Scientist: The target is an ArpU family transcriptional regulator from Paenibacillus.

Target sequence: MGKGKRAVQISMSIYRIDEDATKRAVEKYLIEAREYQVTEYIPMEQKITAAYEPQFRDKYAVSSPVANIAIKNVDESERRSRHVDRAERAVNRLGTLQQQLVRMRYLDDDNVSDTEVALQLGYSDRHYRRIKSLAIYRLANTLGLVVLVDEEAS

Starting nanobody, numbered sequentially: QVQLVESGGGLAQAGGSLRLSCAASGRTSSLRSVAWFRQPPGKEREFVAAGYWDSDVAYYADSVKGRFTISRDNAKNTVYLQMNSLKPEDTAVYYCAASRRFLGKRSSRYYYWGQGTQVTVSS

Colleague: Every structure and binding effect here is computed, and however plausible, none is measured.

Scientist: What does the first variant, Y52N+Y59H+F102Y, do?

Colleague: It is expected to hurt. The binder trades two CDR2 tyrosines for smaller polar residues and gains a hydroxyl in CDR3. Neither the start nor this variant has a reliable placement on the target, so contacts can't explain the difference.

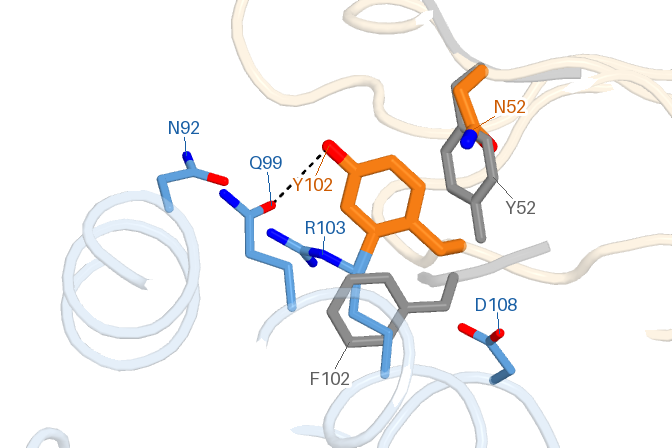
Y52N and F102Y near target Asn92, Gln99, Arg103 and Asp108, with old side chains overlaid in gray, new ones in orange and target residues in blue. Only one of the repeated predictions is pictured each time, with dashes for its possible hydrogen bonds; some don't hold up in repeat predictions, and the text doesn't count them.

Scientist: What about S55R alone?

Colleague: Predicted affinity falls. A small CDR2 serine becomes long and positively charged, and the binder's position remains uncertain. The start is still the current lead.

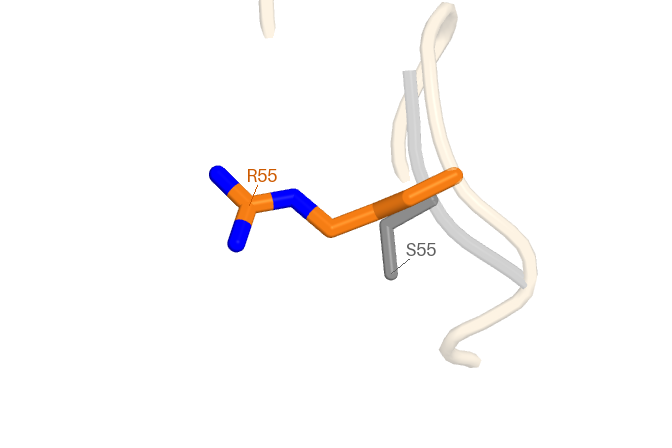
S55R, with no target residue near enough to be drawn.

Scientist: And R32A+V57P+Y59H?

Colleague: The predicted effect is negative. This removes a charge from CDR1, while constraining the CDR2 backbone and shrinking one of its rings. With no trustworthy pose, I can't single out a cause.

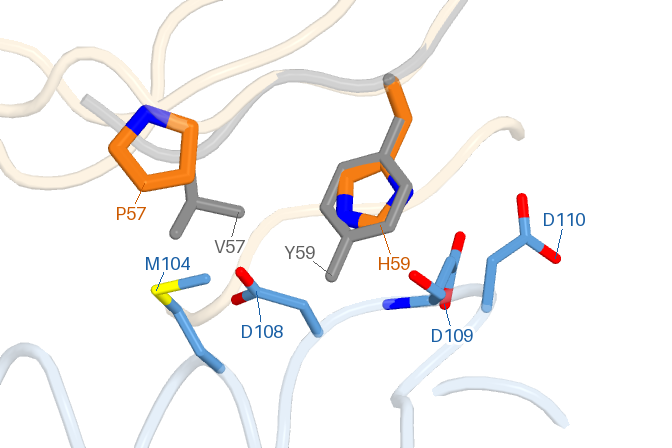
V57P and Y59H, shown with target Met104, Asp108, Asp109 and Asp110.

Scientist: How does Y59G+F102H+L103Y fare?

Colleague: It is predicted to weaken binding. The binder loses its side chain at 59 and becomes more polar at two CDR3 positions, again without a dependable set of contacts.

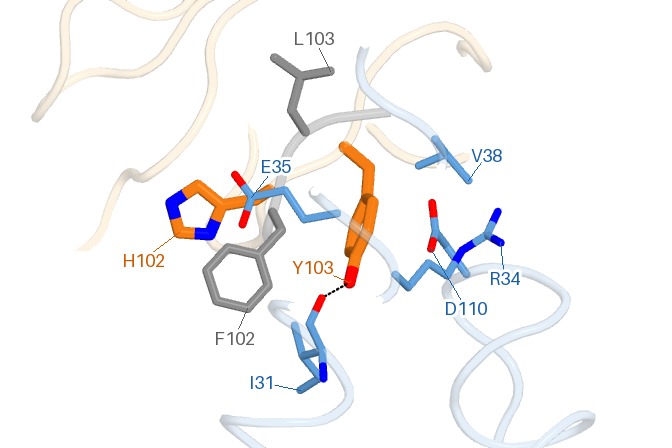
F102H and L103Y, shown with target Arg34, Glu35, Val38 and Asp110.

Scientist: Suppose we take R100F+R106G.

Colleague: That is predicted to destabilize the complex. Two positive charges leave CDR3, but how the binder sits is still unresolved, so the start remains the current lead.

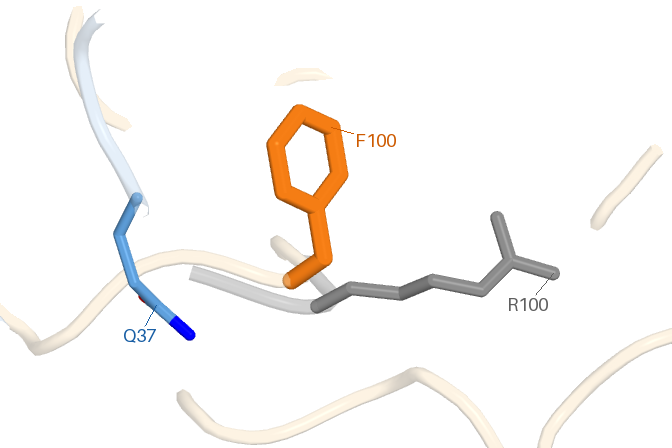
R100F beside target Gln37.

Scientist: What happens with R100I+L103A+R109K?

Colleague: Predicted affinity rises sharply, and this becomes the current lead. A well-defined pose appears, yet the three new CDR3 residues only graze the target: Ile100 at its Gln37, Ala103 at its Asp108, and Lys109 at its Asp108 and Asp110. Such light contacts don't explain the gain. Perhaps the mutations let the loop present its other residues better, though no single one can take the credit.

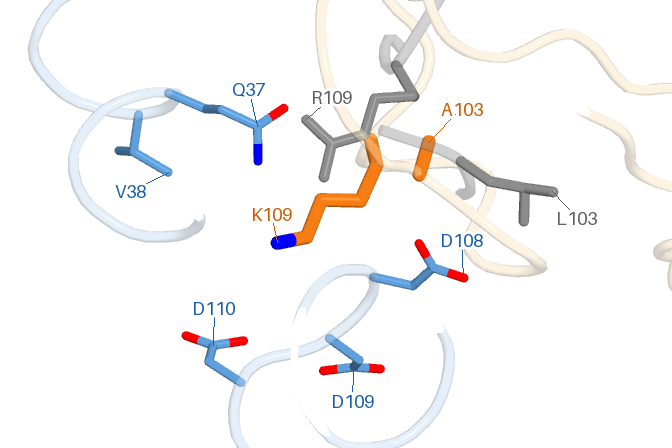
L103A and R109K, shown with target Gln37, Val38, Asp108, Asp109 and Asp110.

Scientist: On that background, what does K105P do?

Colleague: It is expected to hurt badly. The binder's Lys105 hydrogen-bonds to target Gln120, and with proline the pose becomes uncertain. Proline can't donate that bond and also restricts the CDR3 backbone, so either could be responsible.

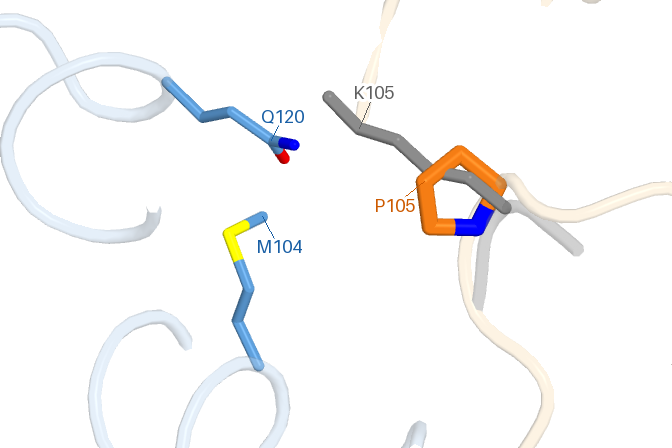
K105P near target Met104 and Gln120.

Scientist: How about Y52K?

Colleague: The predicted effect is strongly negative, and no reliable pose remains. The binder's Tyr52 lies against target Arg103 and hydrogen-bonds to target Asp108. Lysine could in principle pair with the aspartate, but it probably suffers from having no ring and from bringing a positive charge close to the arginine.

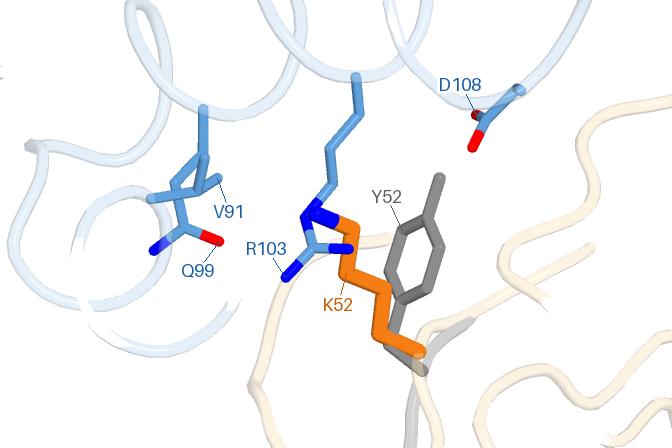
Y52K overlaid on the earlier pose, among target Val91, Gln99, Arg103 and Asp108.

Scientist: And Y52L+Y59K+R106Q?

Colleague: It is predicted to weaken binding greatly, leaving the placement unclear. Besides Tyr52, the binder loses Tyr59, which rests on target Gln100 and Met104 and hydrogen-bonds to that glutamine's backbone. It also loses Arg106, which forms a salt bridge with target Asp109. Any of these losses could matter.

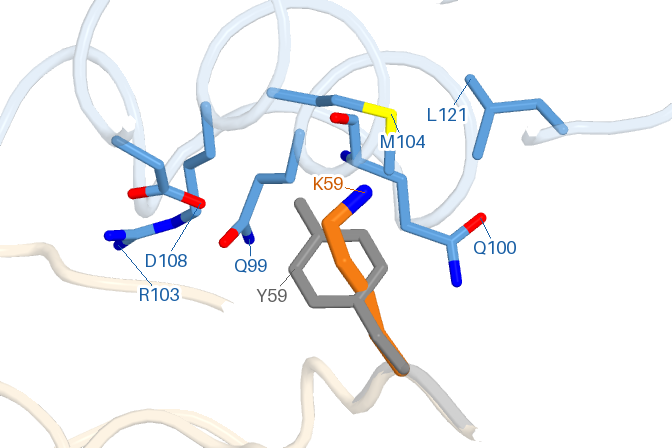
Y59K overlaid on the earlier pose, near target Gln100, Arg103, Met104 and Asp108.

Scientist: What comes of R27W+I100F+F102K?

Colleague: Predicted affinity falls steeply, and the pose is no longer dependable. The binder's Arg27 has no lasting contact and its Ile100 has very little. Its Phe102, however, nestles among target Gln37, Val84, Glu88 and Leu107. I suspect a charged lysine suits that partly hydrophobic site poorly, although the two new aromatic rings could also interfere.

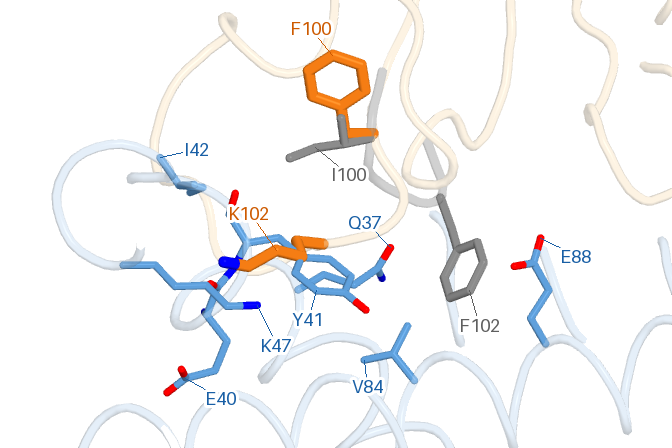
I100F and F102K overlaid on the earlier pose, with target Gln37, Tyr41, Val84 and Glu88.

Scientist: Next is R32Y+I100V+R101S.

Colleague: That is predicted to destabilize the complex severely, with no clear binding mode left. In the current lead, binder Arg32 makes salt bridges to target Asp85 and Glu88, and binder Arg101 leans on target Gln37. Tyrosine can't supply the charge, nor serine the reach, which seems more consequential than trimming the binder's Ile100.

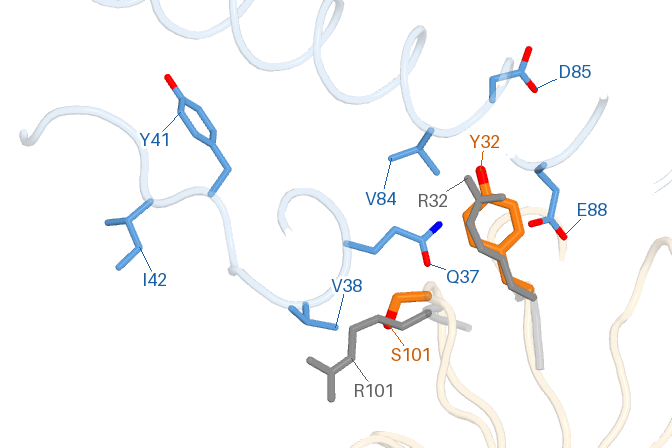
R32Y and R101S, shown with target Gln37, Val38, Asp85 and Glu88.

Scientist: What about R32N+D54Q+R101S?

Colleague: It is expected to hurt a great deal, and the pose again becomes doubtful. The binder's Asp54 sits near the like-charged target Glu88, so neutralizing it might offer relief. But the same two arginines go as in the previous variant, and their loss could mask any benefit.

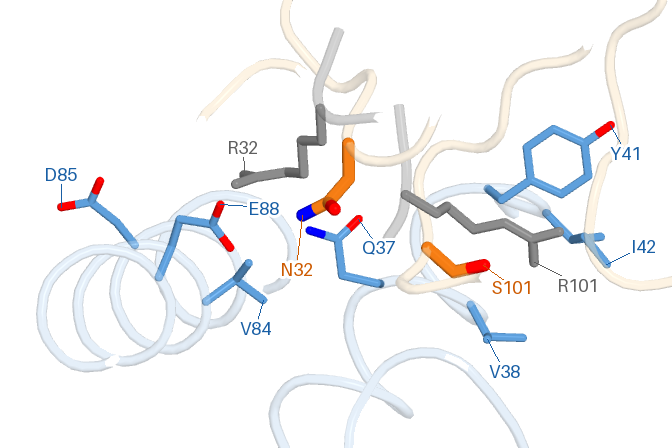
R32N and R101S near target Gln37, Val84, Asp85 and Glu88.

Scientist: What does S55I do?

Colleague: Its predicted effect is large and negative. The binder's Ser55 hydrogen-bonds to target Gln99, whereas isoleucine has no hydroxyl and yields no settled pose. Since arginine also fares worse here in the starting design, a small polar side chain appears to fit best.

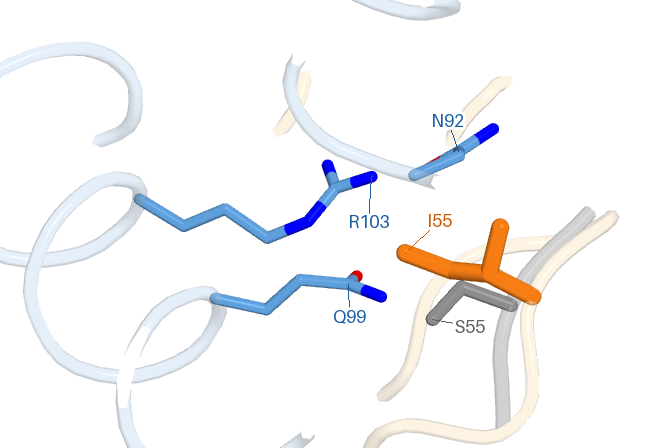
S55I overlaid on the earlier pose, near target Asn92, Gln99 and Arg103.

Scientist: And Y52F?

Colleague: Predicted affinity falls a long way, and the placement becomes unreliable. Phenylalanine keeps a ring that could lie against target Arg103, but lacks the hydroxyl that bonds to target Asp108. Together with the lysine result, this suggests that binder position 52 needs both a ring and a hydrogen-bond donor.

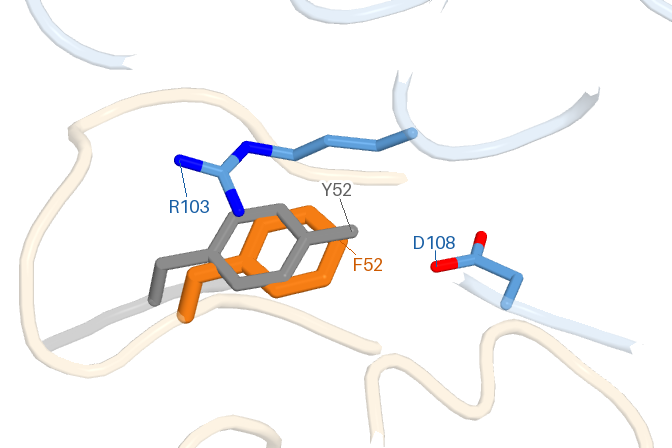
Y52F beside target Arg103 and Asp108.

Scientist: How does F102W fare?

Colleague: It is predicted to strengthen binding and becomes the current lead. The binder's Trp102 keeps phenylalanine's backbone hydrogen bond to target Gln37 and its packing against target Gln37, Val84, Glu88 and Leu107, and also reaches target Ala33. The larger ring probably fills this site between helices more completely. Elsewhere, binder Asp54 gains a hydrogen bond to target Asn92 and a salt bridge to target Arg103.

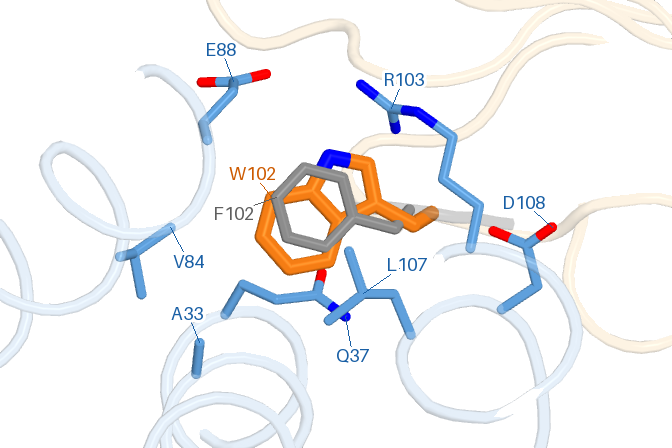
F102W among target Ala33, Gln37, Val84, Glu88 and Leu107.

Scientist: From there, what about R32Q+Y52F+G104Y?

Colleague: It is expected to hurt substantially, and no firm pose survives. The binder gives up Arg32's salt bridge to target Glu88 and Tyr52's hydrogen bond to target Asp108. It also adds bulk at Gly104, which only brushes that aspartate. Y52F is damaging alone in the previous lead and may be sufficient here.

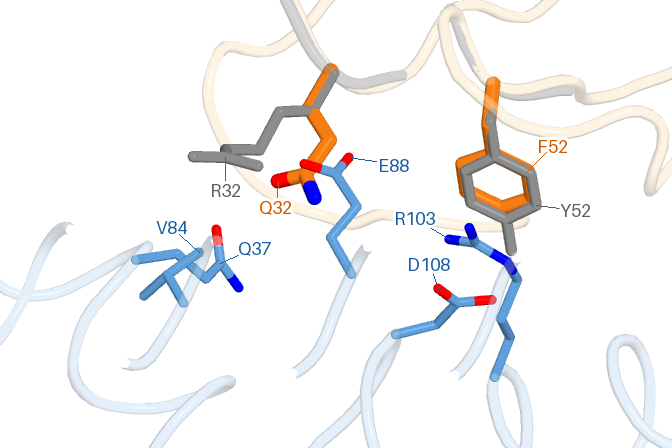
R32Q and Y52F overlaid on the earlier pose, with target Glu88, Arg103 and Asp108.

Scientist: What happens with D54S?

Colleague: Predicted affinity rises, making this the current lead. The binder's Asp54 presses against target Glu88, placing two negative charges together. Serine hydrogen-bonds to that glutamate instead and keeps the backbone bond to target Asn92. The salt bridge to target Arg103 and the other bond to Asn92 disappear, so relieving the repulsion apparently outweighs them.

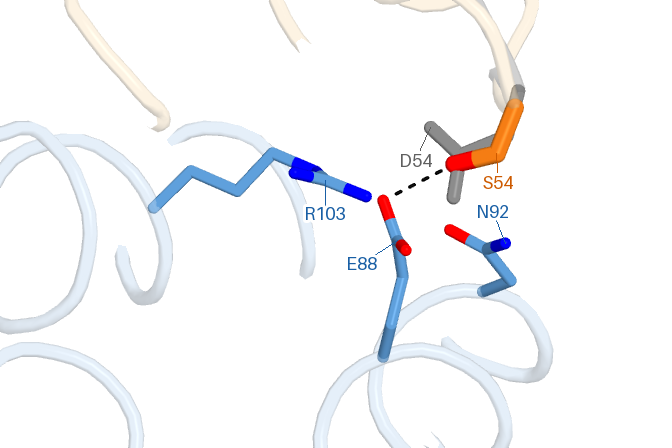
D54S near target Glu88, Asn92 and Arg103.

Scientist: And Y52W+I100V?

Colleague: The pair is predicted to stabilize the complex and is carried forward. The binder's Trp52 still hydrogen-bonds to target Asp108 and covers target Arg103, and now also meets target Glu88, Val91 and Leu107. That fits the idea of a ring plus a donor. Binder Val100 has no persistent contact, so tryptophan is the likelier contributor, though neither mutation is tested alone.

Other hydrogen bonds shift too. New ones join binder Val57's backbone to target Arg103, binder Tyr59 to target Asp108, and the framework's Lys65 to target Gln120's backbone. Lost are those from binder Ser54 to target Glu88, and from binder Tyr59 and Arg101 to the backbones of target Gln100 and Val38, respectively.

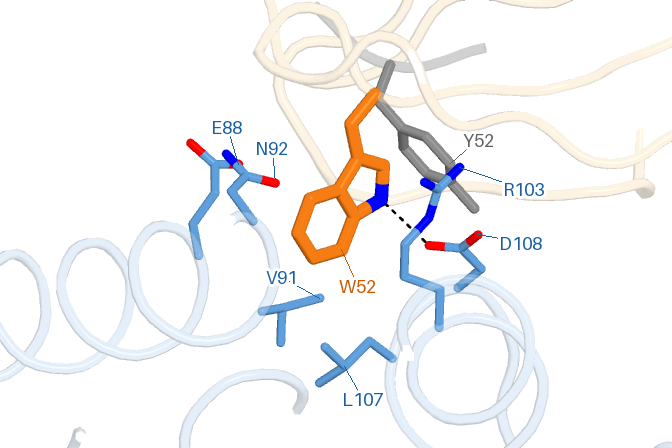
Y52W among target Glu88, Val91, Asn92, Arg103, Leu107 and Asp108.

Scientist: Which design comes out best overall?

Colleague: That last one, which differs from the start by Y52W+D54S+R100V+F102W+L103A+R109K. Its predicted binding is far stronger, and its interface is modelled with confidence.

Final sequence: QVQLVESGGGLAQAGGSLRLSCAASGRTSSLRSVAWFRQPPGKEREFVAAGWWSSDVAYYADSVKGRFTISRDNAKNTVYLQMNSLKPEDTAVYYCAASVRWAGKRSSKYYYWGQGTQVTVSS

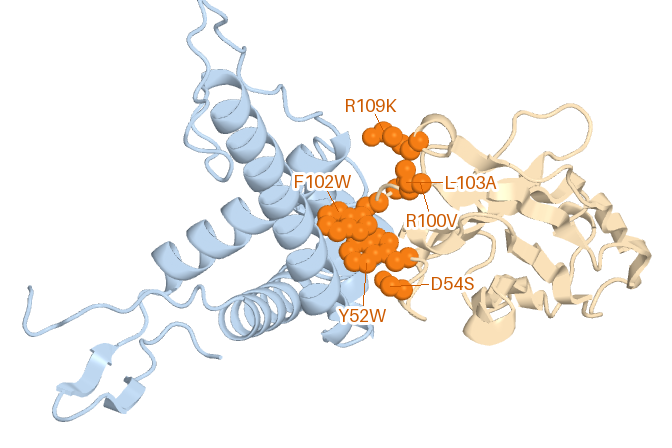
The final complex, with the target in pale blue, the binder in pale orange and side chains that differ from the start as orange spheres.

Scientist: So what does this target want from a binder?

Colleague: The predictions favor two large aromatic anchors. Binder Trp102 occupies the site formed by target Ala33, Gln37, Val84, Glu88 and Leu107, hydrogen-bonding to Gln37 and Glu88. Binder Trp52 covers the adjoining surface around target Val91 and Arg103 while bonding to Asp108. Binder Tyr59 adds another ring with a donor, against target Met104 and Asp108.

Around these, they favor small, neutral polar residues at binder positions 54 and 55, facing target Asn92 and Gln99. They also favor keeping long, positive side chains: binder Arg32 at target Asp85 and Glu88, binder Arg106 at target Asp109 and Asp110, binder Arg101 at target Gln37, and binder Lys105 at target Gln120. The arginines only ever change alongside other residues, so their individual importance is less certain. Binder Val100, Ala103 and Lys109 are worth keeping too, although direct contacts don't account for their role.

The predictions argue against losing either the ring or the donor at binder position 52, and against a negative charge at 54, bulk at 55 or proline at 105. More tentatively, they also disfavor a charged side chain in place of the ring at 102.